# Editing a minibinder against a Rhizoctonia solani protein

The target is a ricin B lectin domain-containing protein from Rhizoctonia solani.

Target sequence: MSRFPTLLTALSMLSAILTPALTLDPGVYTITHTTTDNKTVFLDSEYGHNEEIQLNRPRKGDNGQLWRVNPESNGAVSLENVKHQCALQKGTTAFGVPTIICSGNDVFNLTRVTFGGSNTYYVDLAYSDEPRRMASDCLFTDDPHTLCYNATLTLAKTPLKDGWFTFIAVDQSS

Starting binder sequence: MKRIKVKAYRENGKIVVEVEDPDGEVFRFEFPPDVVEEEKEVKRGDKTAKVHVKRKKDDLVIAVKVNDLALPSPVIVKDFQ

All structures and effects described here come from computational prediction, not measurement, and real binding may differ.

## 1. P72F

Problem: What does P72F, in a binder loop, do to the complex?

Solution: The modelled interaction is essentially unchanged. Proline only grazes the target's V97, P98, T99, D137 and T152, whereas phenylalanine rests against T152 and forms a backbone hydrogen bond with it. Binder K56 loses its packing against target E51, perhaps offsetting this. The working design keeps proline.

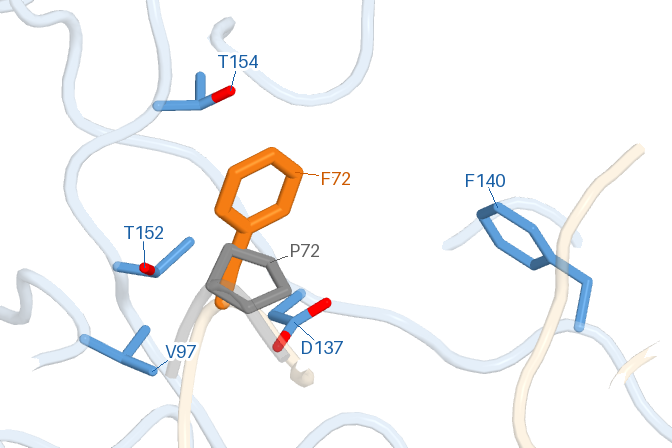
P72F near target V97, D137, F140 and T152, with the old side chain gray, the new one orange and target residues blue. Throughout, dashed lines are the polar contacts of just the one model drawn; some don't hold up in repeat predictions, and the text doesn't count them.

## 2. D59E

Problem: How does D59E, which lengthens an acid in binder strand 6, fare?

Solution: It is expected to hurt and is dropped. Both acids hydrogen-bond to target Y47 and sit near the negative charge of target E46, but only aspartate also packs against Y47. Binder I76 loses Y47 too, and binder S73 loses its hydrogen bond to target N150. The shorter acid probably fits better.

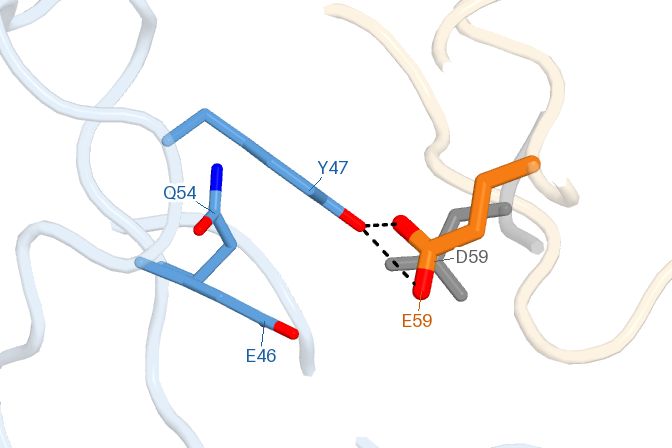
D59E with target E46, Y47 and Q54.

## 3. Q81E

Problem: Does Q81E, at the binder's C-terminus, matter?

Solution: The edit is predicted to be neutral. Neither residue makes lasting contact with the target, so the added charge has no obvious partner. Glutamine stays.

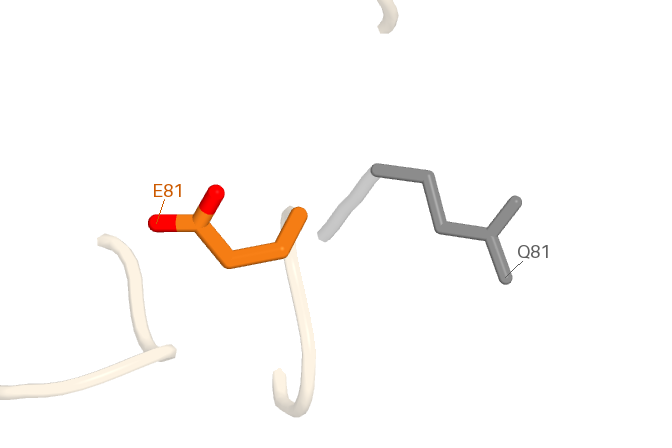
Q81E, with no target residue near enough to draw.

## 4. P72A

Problem: What follows from P72A, which puts a small side chain in the binder loop?

Solution: Neither gain nor loss is predicted. Alanine brushes the target's V97, P98 and T152, much as proline does, and binder V75 picks up contact with target F140. The proline ring seems dispensable, but the working design is unchanged.

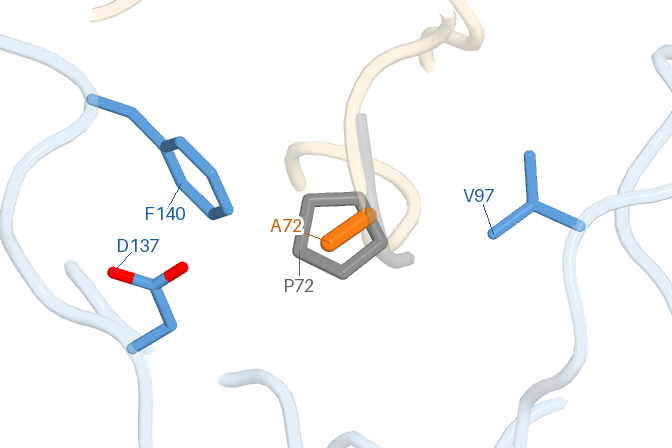
P72A with target V97, D137 and F140.

## 5. P72S

Problem: And P72S, which offers a hydroxyl at the same position?

Solution: It is predicted to be tolerated, without advantage, and is not adopted. Serine replaces proline's glancing contacts with a hydrogen bond to target D137 and a backbone bond to target T152, while binder V75 meets target T146. Aromatic, small and polar residues all fare alike here, so new contacts need not mean progress.

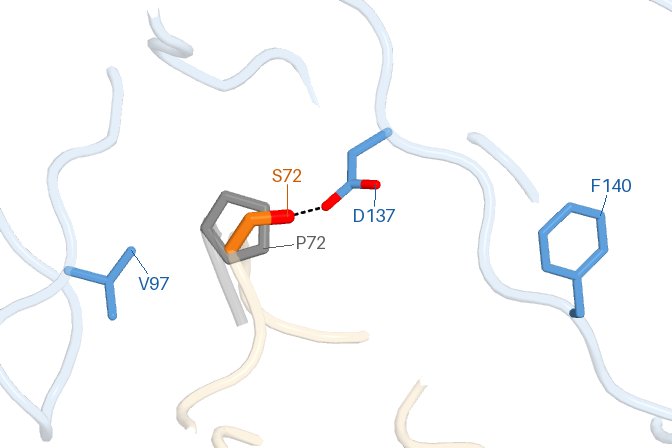
P72S with target V97, D137 and F140.

## 6. K5E

Problem: What comes of K5E, a charge reversal in binder strand 1?

Solution: The modelled interaction holds level. Neither lysine nor glutamate engages the target consistently, which likely explains the indifference to charge. Lysine remains.

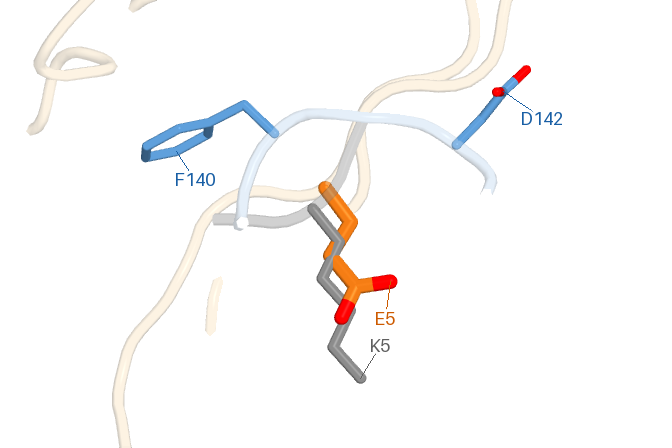
K5E with target F140 and D142.

## 7. P74N

Problem: How does the complex respond to P74N in the binder loop?

Solution: This is a predicted gain, and it enters the working design. Proline lies against target E52 and T93, with a backbone hydrogen bond to target N150. Asparagine keeps the T93 and N150 contacts and hydrogen-bonds to E52, which proline's side chain cannot do. That polar pairing may be the benefit. Elsewhere, binder V75 gains target F140, and binder I76 loses target Y47.

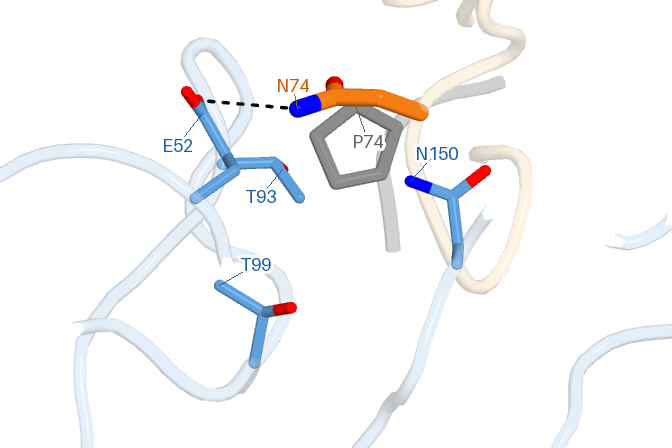
P74N with target E52, T93, T99 and N150.

## 8. K57R

Problem: Does K57R, exchanging basic residues in a binder loop, make a difference?

Solution: No real change is expected, so lysine stays. Arginine makes the same hydrogen bond to the backbone of target E46. Contact with target F140 merely passes from binder V75 to P72.

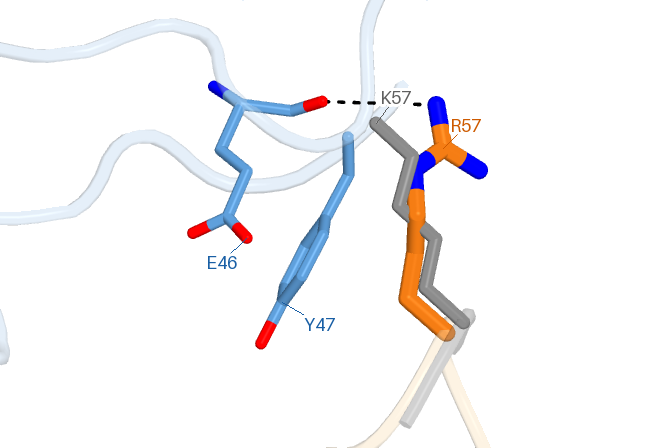
K57R with target E46 and Y47.

## 9. K57E

Problem: What if K57E reverses that charge instead?

Solution: This too is predicted to be tolerated, though it is not kept. Glutamate gives up the bond to the target's E46 backbone, and binder L71 and V75 lose target F140. These contacts apparently contribute little.

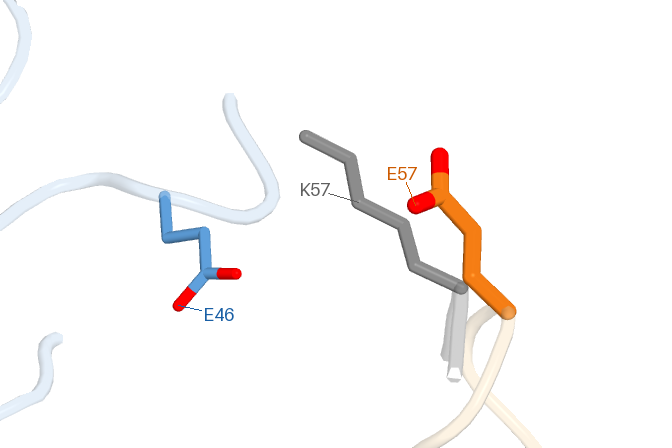
K57E with target E46.

## 10. E39N

Problem: What is the effect of E39N in binder strand 4?

Solution: The modelled interaction gets neither stronger nor weaker. Glutamate leans on target F95, while the shorter asparagine has no persistent target partner. This contact with the ring seems optional, and the working design retains glutamate.

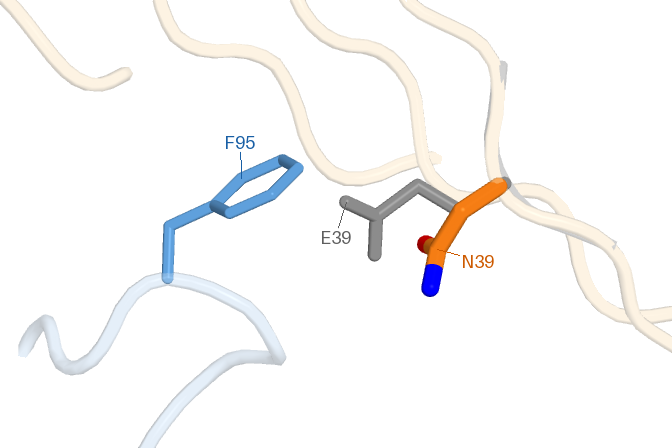
E39N with target F95.

## 11. A63P

Problem: How does A63P, within binder strand 6, turn out?

Solution: It is predicted to destabilize the complex and is discarded. Alanine sits against target F95, and proline touches both A94 and F95. However, binder K54 loses a salt bridge to target E52, and binder L71 and V75 lose target F140. Proline is bulkier and lacks the backbone NH used in strand pairing, so it may disturb a close fit.

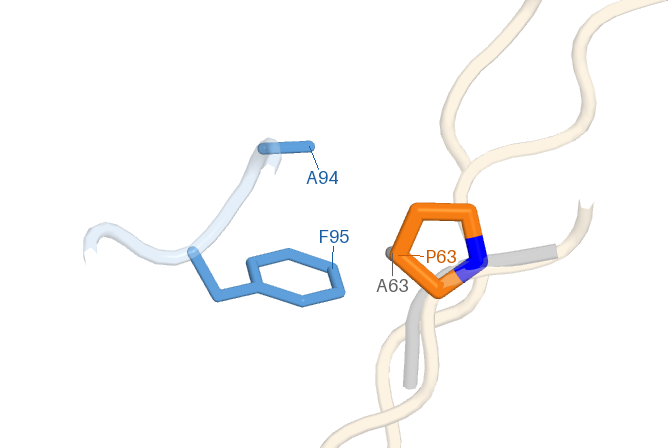
A63P with target A94 and F95.

## 12. V64A

Problem: What happens when V64A trims the next residue in that strand?

Solution: The modelled interaction gets stronger, and alanine joins N74 in the working design. Both valine and alanine only skim target F95, and binder S73 loses a hydrogen bond to target D137. The contacts do not explain the gain, though the strand might settle differently with a smaller residue.

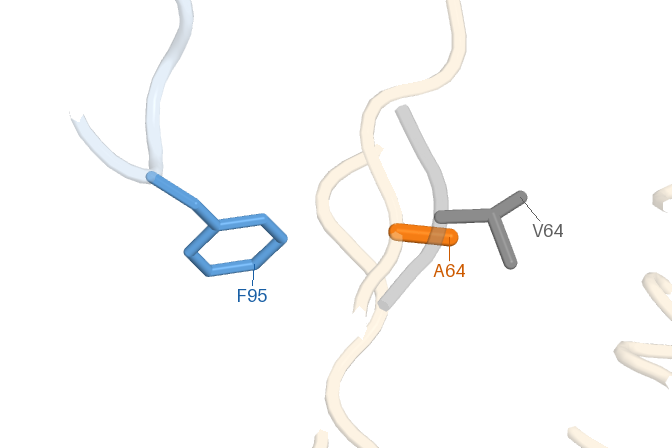
V64A with target F95.

## 13. N74Y

Problem: Where does N74Y, bringing an aromatic ring to the binder loop, lead?

Solution: It is predicted to be advantageous and is carried forward. Asparagine's hydrogen bonds to target E52 and N150 disappear, as does the salt bridge from binder K54 to target E51. Tyrosine instead lies against target E52 and T93 and hydrogen-bonds to the backbone of target A94. Both replacements for proline offer a side-chain hydrogen bond, and tyrosine may do better by combining it with a broad packing surface.

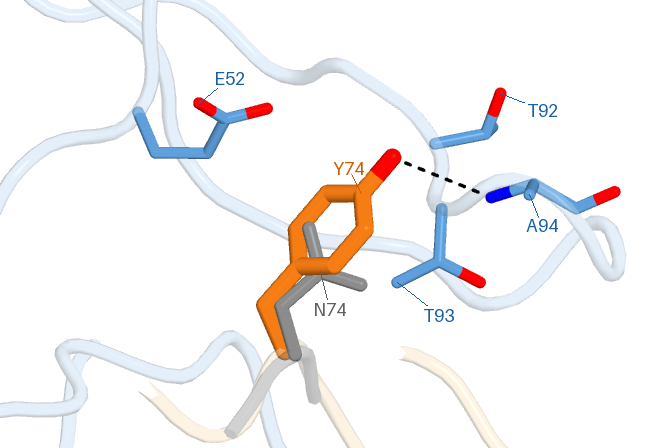
N74Y with target E52, T92, T93 and A94.

## 14. A63Q

Problem: How does A63Q, a longer polar residue in binder strand 6, compare?

Solution: The result is a predicted loss, so alanine stays. Glutamine keeps the contact with target F95 and adds packing and a hydrogen bond to target T93, so the contacts alone do not account for it. Taken with proline, it suggests that this spot suits a very small side chain.

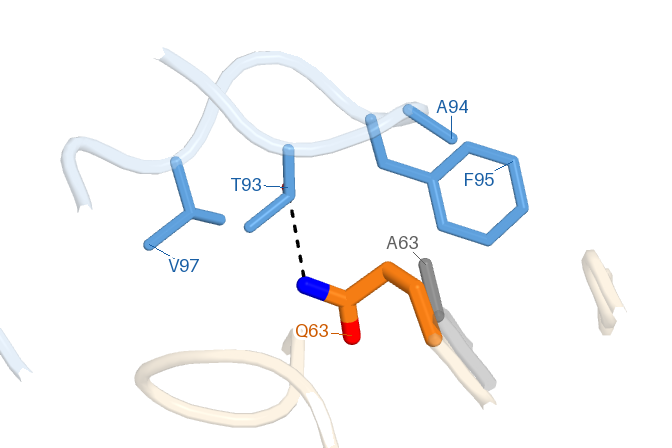
A63Q with target T93, A94, F95 and V97.

## 15. I76V

Problem: What does I76V, removing a methyl group in binder strand 7, do?

Solution: It is predicted to be damaging and is not kept. Isoleucine nestles against target Y47 and Q54, while valine scarcely reaches them or N150. Binder S73 also loses its packing with target T152, although binder P72 gains a backbone hydrogen bond there. Isoleucine's extra reach probably fills space that valine leaves open.

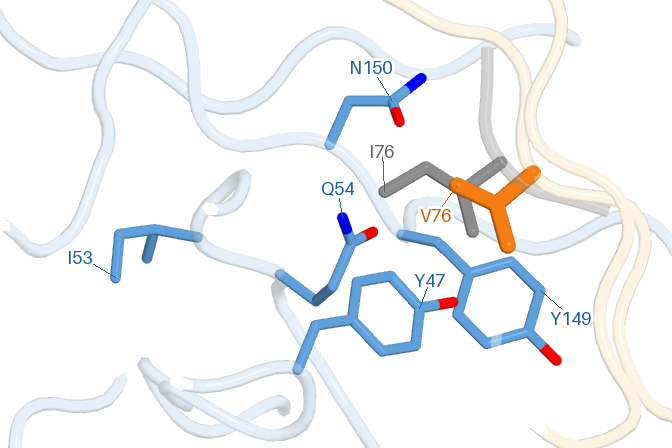
I76V with target Y47, Q54, Y149 and N150.

## What this target wants

The best design comes from step 13 and carries V64A+P74Y relative to the start. Its modelled interaction is far stronger, and its interface is predicted with confidence.

Final binder sequence: MKRIKVKAYRENGKIVVEVEDPDGEVFRFEFPPDVVEEEKEVKRGDKTAKVHVKRKKDDLVIAAKVNDLALPSYVIVKDFQ

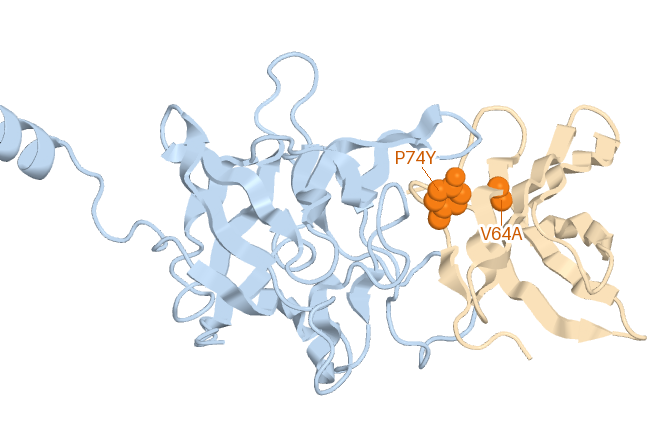
The final complex, with the target pale blue, the binder pale orange and side chains that differ from the start as orange spheres.

The predictions favor a close fit around two target aromatics, Y47 and F95. Y47 is met by binder K56, D59, V61 and I76, with aspartate preferred to glutamate at 59 and isoleucine to valine at 76. F95 is surrounded by binder E39, K50, H52, A63 and K65, and alanine is the favored residue tested at both 63 and neighboring 64. At binder position 74, the predictions favor a side chain that both packs and hydrogen-bonds, with tyrosine the best tried.

Basic binder residues complement the target's acids: R3 pairs with D137, K54 with E52, K56 with E51 and K78 with E46, although none of these is tested by an edit. Binder positions 5, 39, 57, 72 and 81 accept the substitutions tried without predicted benefit. The predictions argue against lengthening D59, shortening I76 or putting proline or glutamine at 63, even where the edit adds a contact.